# Nanobody substitutions against a Calidithermus adhesin domain-containing protein

Target sequence, possibly a single domain of the protein: MSDRNLEVRLDPNLREPSLVGEAELRAKGTDYYLEARYKGPKGWRGGEWHLHERPVIVTLPGGMGLQVELTAGTLVASDLPYLRAEVKAGNLLAHNLGGIDAEVKAGNLEAELRLTGGQHRVQVKAGNATLRLLPGSDYEITGDVVMGHLESSGKHRMDKTRGMPGKRESFHLLEGQGKAKLELQVKMGSLNLLT

Starting nanobody: QVQLVESGGGLVQAGGSLRLSCAASGRTVDTYIMGWFRQAPGKEREFVAAISWDSGSTYYADSVKGRFTISRDNAKNTVYLQMNSLKPEDTAVYYCAARIGFMPNTNVSLFIYWGQGTQVTVSS

Co-folded model of the target and the binder:
């Protein structure tokens, strides 16, 4: 079983990235690329004991984005201008992101976003997504839940359409001038929007 | 990095009480959910109680509702678990844990910061 909890955050006082733990971090252009790989314990060191291991911690200087690939575990990302991530089995928890391009294949995504421009994408294949759009965001969101349920709270009205009874729900939201474009999809599960 | 240190475990007779403390240090964010899990020998780690740091909202496993109370002291960055009416079934290692988030989901995989645990033993 492959697992690795990752925490990624910004420290504007840093001049170089800081990495604690076993992962590969490479710089390319204006982004860092982080891959946390299951290095294969000697034997069967999966399962419950990994719940006590400290996460791999990556602290980035300001001004750069991050691309992460995580095979299993929970990715925590805070205060980044942009995150590109794939989590195959596990969770993505994000706090105060300026942008996102993420997929969770099996598991849950919870993201707090401040969107002011650009293109963004969130996909959860099997599981649940909850997004909170922070004040000051300016966005146009299009999305759907292919098999499952969509819930929304806040001041916005949604246009919903249904394919199969109680299955597919599509929607569109506009806040402000729609400067940021966000595409959302949950294939099997639930999507919750908090505005 | 966040460090969690538990204290207050021990041996107590059934019907008695204990209060666990979990002190947090290091960098934290405003939207933590902190809580307690426990693990008895041969069993999986199970949720006990949690509290949202900013709102103060509390969540309990059904098996401890009415007997355990979670609380916080923001000035000390400390969470407490008051355990009353203890039963032998409450015997376990109790772990303090924390997650970032704004939803009350207490699934163990969401908690990535853990203490080392403190033993609670309830004798009959």
């Amino acid at each position: 079983m492959s697992d690795r909890n990752l925490e990624v955050r910004l420290d504007p006082n840093l001049r170089e990235p800081s990495l604690v733990g076993e992962a590969e971090l490479r710089a390319k252009g204006t982004d860092y690329y982080l891959e946390a790989r299951y290095k294969g314990p000697k034997g069967w060191r999966g399962g419950e004991w990994h719940l006590h291991e400290r996460p791999v911690i990556v602290t980035l200087p300001g001004g750069m984005g991050l691309q992460v690939e995580l095979t299993a575990g929970t990715l925590v990302a805070s205060d980044l201008p942009y995150l590109r991530a794939e989590v195959k089995a596990g969770n993505l928890l994000a706090h105060n992101l300026g942008g996102i391009d993420a997929e969770v294949k099996a598991g849950n995504l919870e993201a707090e976003l401040r969107l002011t421009g650009g293109q963004h994408r969130v996909q959860v294949k099997a599981g649940n997504a909850t997004l909170r759009l922070l004040p000051g965001s300016d966005y146009e969101i299009t999305g759907d839940v292919v098999m499952g349920h969509l819930e929304s709270s806040g001041k916005h009205r949604m246009d919903k359409t249904r394919g199969m009874p109680g299955k597919r729900e599509s929607f569109h939201l506009l806040e402000g001038q729609g400067k940021a474009k966000l595409e959302l999809q949950v294939k099997m599960g639930s999507l919750n929007l908090l505005t | 990095q966040v460090q969690l240190v538990e204290s207050g475990g021990g041996l107590v007779q059934a019907g008695g009480s204990l209060r666990l403390s979990c002190a947090a240090s290091g960098r934290t964010v405003d939207t933590y959910i902190m809580g307690w899990f426990r693990q008895a020998p041969g069993k999986e780690r199970e949720f006990v109680a949690a509290i949202s740091w900013d709102s103060g909202s509390t969540y309990y496993a059904d098996s401890v509702k009415g007997r355990f109370t979670i609380s916080r002291d923001n000035a000390k960055n400390t969470v407490y678990l008051q355990m009353n009416s203890l039963k032998p079934e409450d015997t376990a290692v109790y772990y303090c844990a924390a997650r970032i988030g704004f939803m009350p989901n207490t699934n163990v995989s969401l908690f990535i910061y853990w203490g080392q645990g403190t033993q609670v033993t309830v004798s009959s």

The site lies mostly on the target's β-strands, where hydrophobic V76, L93 and L194 sit among polar and charged residues such as N91, H95, E110 and R132. The binder covers this surface mainly with CDR3, while CDR1 reaches target H95 and the framework meets helical target residues L51 and H52. Numbering is sequential along each chain and follows no antibody scheme.

All structures and binding effects are computed, and none has been tested experimentally.

## T31R, D54E and I112V

The predicted effect of these substitutions on binding is positive. In CDR2, D54 has no stable partner, whereas the longer E54 forms a salt bridge with target R132. R31 in CDR1 keeps the contacts with target H95, and the smaller V112 in CDR3 still rests against target N5, P55, T74 and V76. Binder M103 also gains a backbone hydrogen bond to target E110. The salt bridge is a plausible contributor, though it is not tested alone. All three substitutions carry forward.

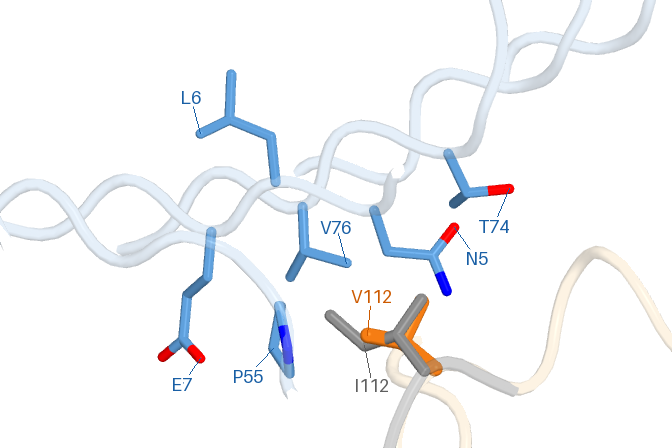
Binder I112V near target N5, P55, T74 and V76, with the old side chain gray, the new one orange and target residues blue. The close-ups each come from a single predicted structure, whose polar contacts are dashed; the text follows the consensus of the predictions, so the two can differ.

## F102T and V112L

The computed binding call for this CDR3 pair is a large loss. In the best design so far, F102 lies against target E110, A111, E112, T130, R132 and L194, and its backbone hydrogen-bonds to that E110. The variant cannot be placed reliably on the target. Threonine probably covers too little of the patch, although leucine at 112 may also fit poorly.

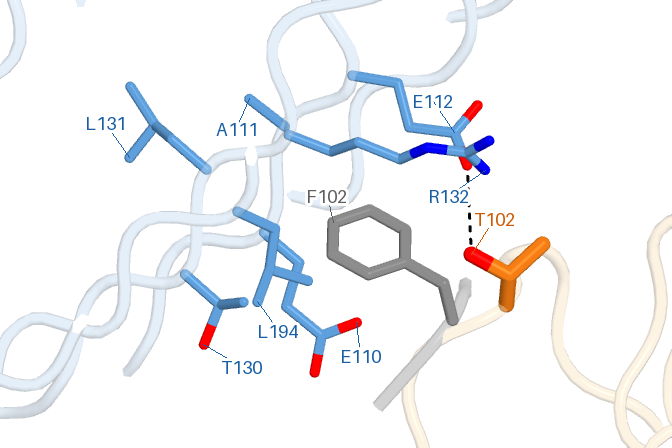
Binder F102T beside target E110, T130, R132 and L194.

## F102Y, M103K and V112T

The modeled interface is likely far worse than that of the best design so far, and no dependable binding arrangement emerges. Each substitution puts a polar group on a nonpolar side chain used for packing, including M103, which lies against target E110 and T130. The cost of burying two hydroxyls and a charge could explain the result.

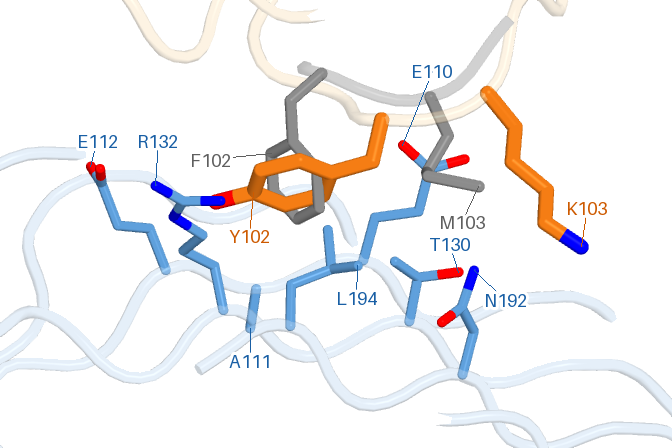
Binder F102Y and M103K with target E110, E112, T130 and R132.

## E54W, F102S and M103Q

The expected consequence for complex formation is a large loss. Tryptophan cannot make E54's salt bridge to target R132, serine lacks F102's broad ring, and glutamine is more polar than M103. The variant's position is uncertain, so these are only candidate causes.

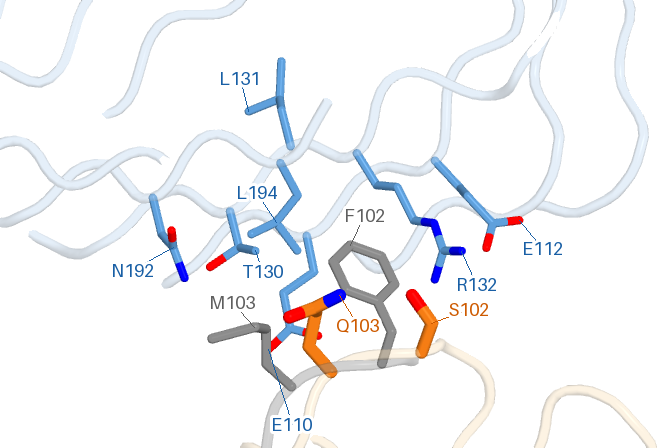
Binder F102S and M103Q near target E110, T130, R132 and L194.

## G101V, S109K and L110K

The predicted effect of these CDR3 substitutions is strongly negative. Beforehand, G101 only grazes target E110, S109 hydrogen-bonds to target T74 and N91, and L110 rests on target N91 and L93. Afterward, there is no convincing placement. Two long, charged lysines may not suit these close contacts, and valine may restrict a bend that glycine allows.

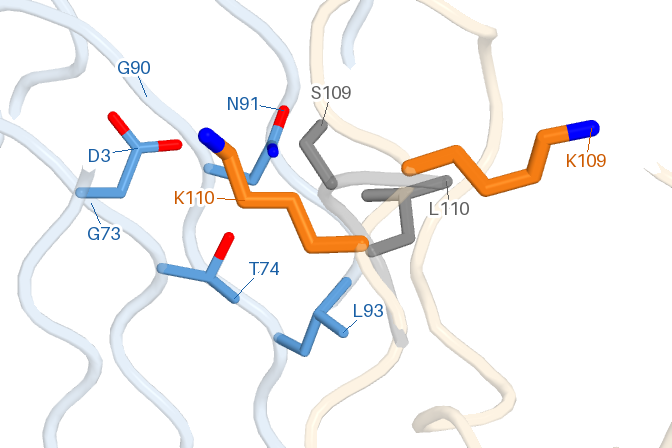
Binder S109K and L110K, overlaid on the earlier design's pose, near target T74, N91 and L93.

## F102L, M103Y and L110I

The computed call is a large loss in binding. The side chains stay largely hydrophobic, yet the model finds no reliable complex. Shape may therefore matter: leucine lacks F102's flat face, tyrosine is bulkier than M103, and isoleucine branches closer to the backbone than L110.

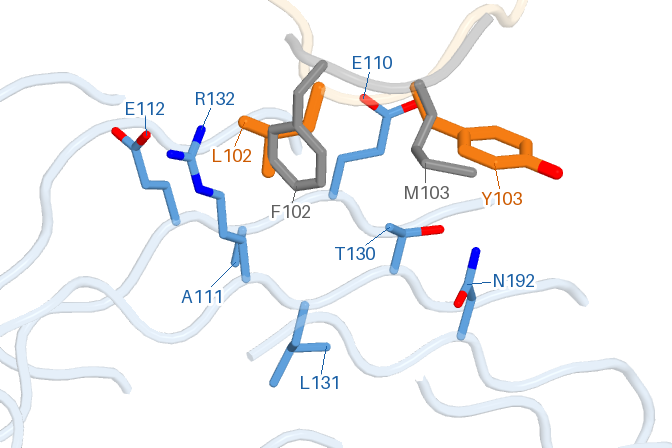
Binder F102L and M103Y beside target E110, E112, T130 and R132.

## F102M and V112L

This interface is predicted to be far worse than that of the best design so far. The binder again lacks a trustworthy placement. Flexible methionine may be a poor replacement for a rigid ring across target T130, R132 and L194. However, V112L also accompanies F102T, so it could contribute to both losses.

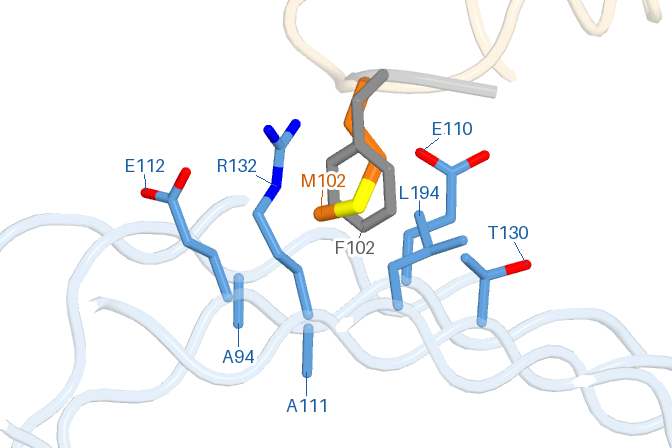
Binder F102M with target E110, T130, R132 and L194.

## R27L and L110N

Complex formation is expected to suffer greatly. In CDR1, R27L ends a close approach to like-charged target R9, but also gives up a salt bridge to target D79. N110 hydrogen-bonds to target N91 but loses leucine's packing against target N91 and L93. Neither that bond nor a new contact between binder V108 and target L51 appears to compensate.

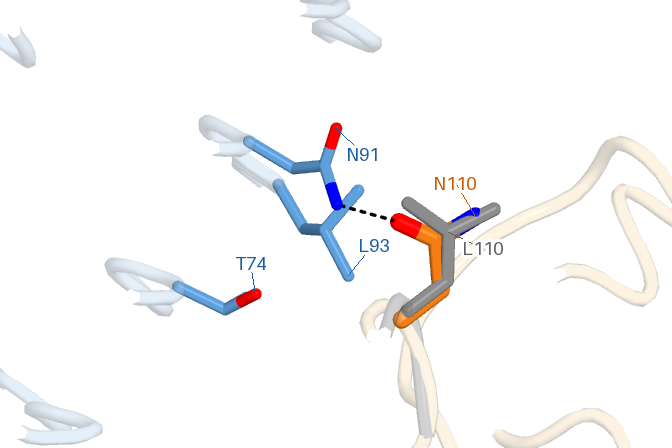
Binder L110N beside target T74, N91 and L93.

## F102V and Y113K

The modeled effect on binding is strongly negative. Both substitutions remove aromatic rings from CDR3, where Y113 hydrogen-bonds to target E7 and lies against target E7 and P55. Lysine could in principle pair with that glutamate, but no credible complex emerges. Lost ring packing at either position is a reasonable explanation.

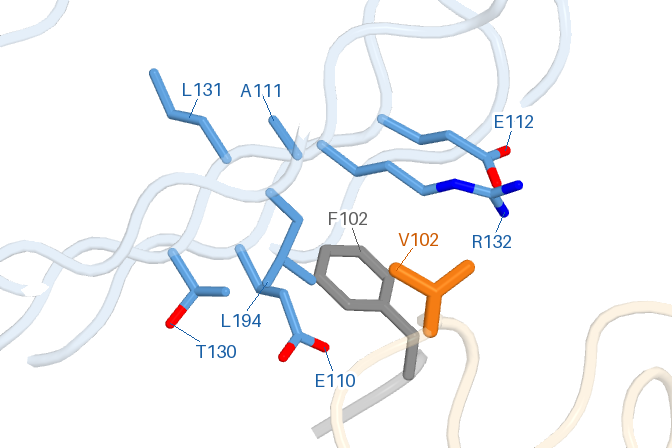
Binder F102V near target E110, T130, R132 and L194.

## R31T and I100L

The predicted binding call is a gain. In CDR3, L100 keeps isoleucine's contacts with target V76, L93 and H95 and adds target A94. The restored T31 still touches target H95, without arginine's hydrogen bond. Leucine's branching may suit this largely hydrophobic patch better, although the two effects cannot be separated. Both substitutions carry forward.

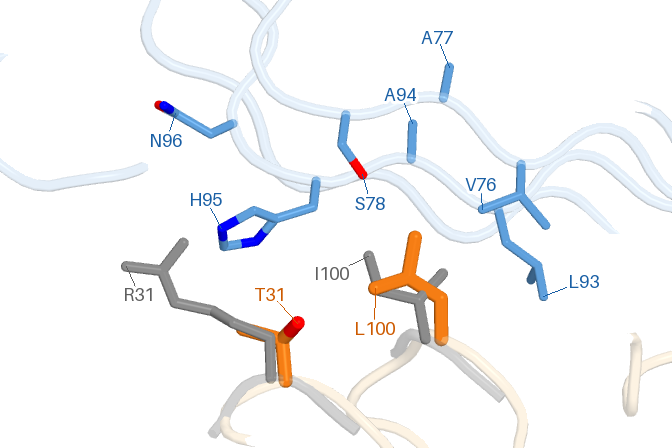
Binder I100L and R31T with target V76, L93, A94 and H95.

## D30S, T31R and R99K

The modeled interface is likely about equal to that of the best design so far. R31 and binder R27 gain salt bridges to target D79. In CDR3, K99 keeps arginine's salt bridge to target E110 and adds packing against target L93. CDR1 position 30 has no stable contact either way. The added contacts bring no clear benefit, and the variant is not kept.

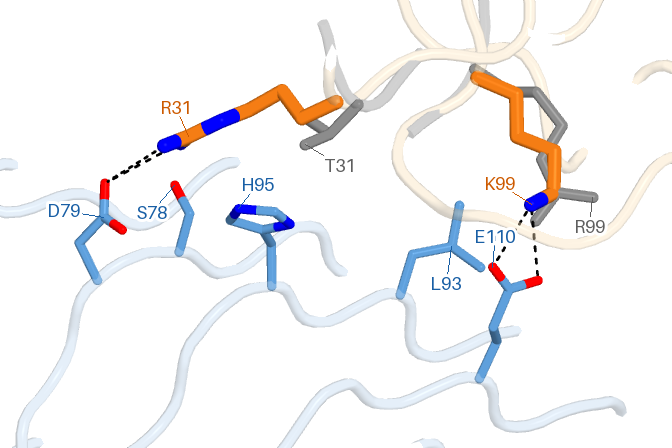
Binder T31R and R99K near target D79, L93, H95 and E110.

## T31R and P104L

The expected consequence for complex formation is a loss. R31 stays against target H95 and pairs with target E112, but comes close to positively charged target R132. CDR3 position 104 makes no lasting contact before or after. Charge repulsion may play a part, as may losing proline's constraint on the loop.

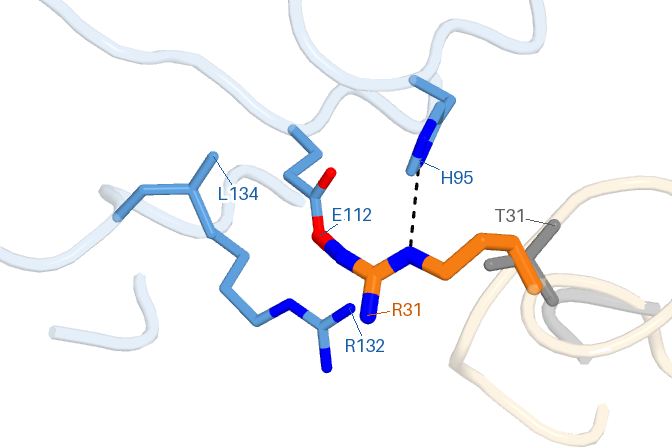
Binder T31R with target H95, E112 and R132.

## T31R, M34I and F111Y

The predicted effect on binding is strongly negative, and the variant has no reliable placement. Beforehand, T31 touches target H95, M34 in CDR1 has no stable target partner, and F111 in CDR3 only brushes target N5. These contacts do not explain the loss. Since R31 is tolerated elsewhere, M34I or F111Y may disturb the binder's own loop packing.

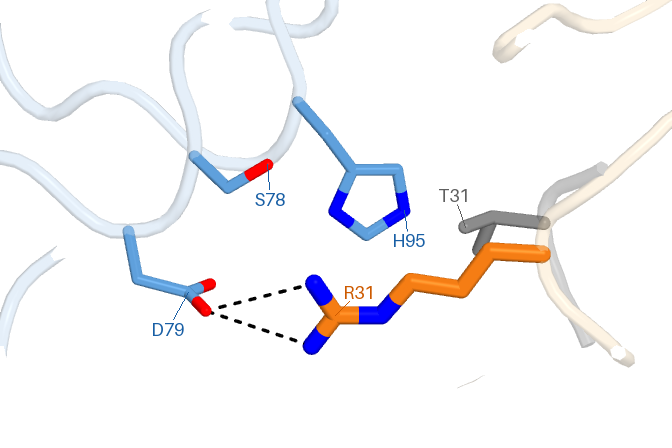
Binder T31R near target S78, D79 and H95.

## T31R and S52N

The computed binding call is essentially no change. R31 hydrogen-bonds to target H95 and again pairs with target E112 near target R132, while CDR2 position 52 has no steady partner in either form. The same charge arrangement appears with P104L, suggesting that the proline substitution matters more to that loss. The best design so far stays as it is.

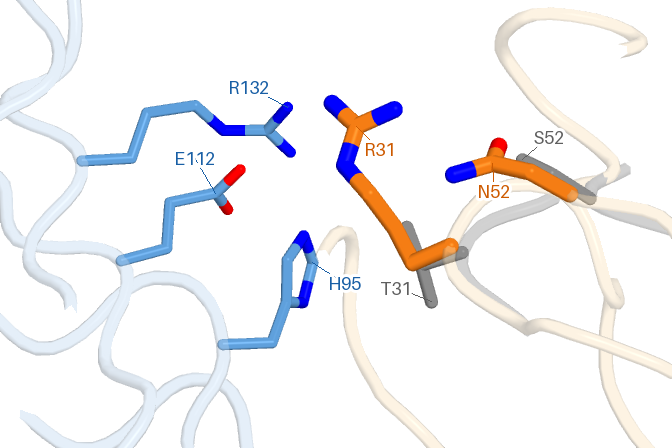
Binder T31R and S52N with target H95, E112 and R132.

## R99K, F102Y and Y113F

The predicted interface is far worse than that of the best design so far, with no well-defined complex. R99K is tolerated in an earlier variant, which points toward the aromatic substitutions. F102Y adds a hydroxyl to a closely surrounded ring, and Y113F removes one that can hydrogen-bond to target E7. Either could be costly.

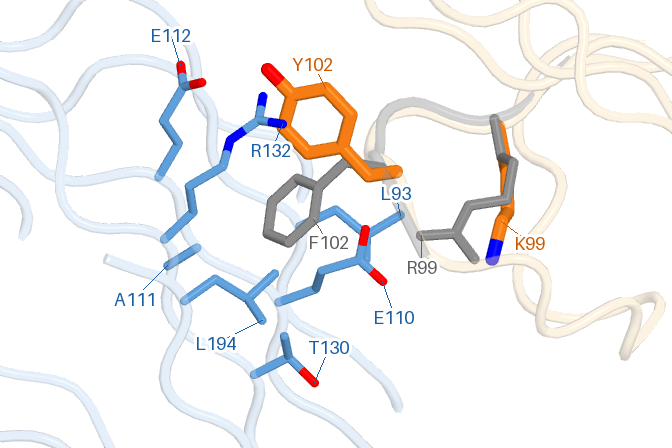
Binder F102Y and R99K, overlaid on the earlier design's pose, near target L93, E110, T130 and R132.

## T31R, R99K and N105S

The expected consequence for complex formation is a gain. R31 and binder R27 form salt bridges to target D79, and K99 adds packing on target L93 while staying paired with target E110. In CDR3, N105S gives up a marginal contact with target N108, and binder Q1 loses its contact with target I57.

The earlier neutral variant with T31R and R99K gains the same contacts but carries D30S instead of N105S. Serine at 105 or keeping D30 may therefore matter, though the contacts do not show why. All three substitutions carry forward.

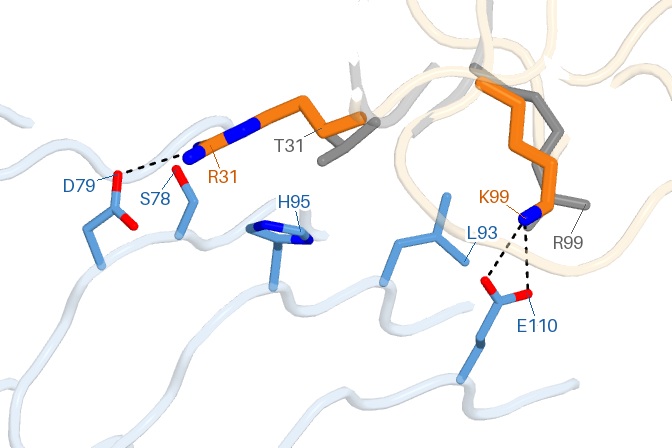
Binder T31R and R99K beside target S78, D79, L93, H95 and E110.

## Final design: T31R, D54E, R99K, I100L, N105S and I112V

The best design overall: QVQLVESGGGLVQAGGSLRLSCAASGRTVDRYIMGWFRQAPGKEREFVAAISWESGSTYYADSVKGRFTISRDNAKNTVYLQMNSLKPEDTAVYYCAAKLGFMPSTNVSLFVYWGQGTQVTVSS

It is predicted to bind far better than the starting nanobody, with moderate confidence in the modeled interface.

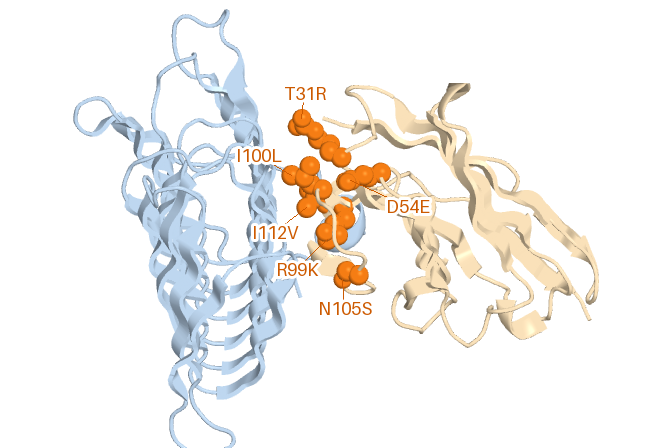
The final complex, with the target pale blue, the binder pale orange and side chains that differ from the start as orange spheres.

## What this target wants from a binder

The predictions favor a hydrophobic CDR3 spread across the strands. Binder F102 and M103 cover the area around target E110 and T130, leucines at 100 and 110 meet target L93, and V112 sits on target P55 and V76. Binder S109 and Y113 supply hydrogen bonds, while framework R45, Y95 and W114 cover target L51 and H52.

Around this core, the models favor complementary charges: binder E54 for target R132, K99 for target E110, and R27 and R31 for target D79. R31 appears in gains and losses alike, so it offers no consistent advantage.

The predictions argue against replacing binder F102, even with tyrosine, and against altering M103, L110 or Y113. Every such variant fares far worse, although each carries other substitutions too. Binder positions with little target contact, such as M34, P104 and F111, also call for caution, since they may hold the loops in shape.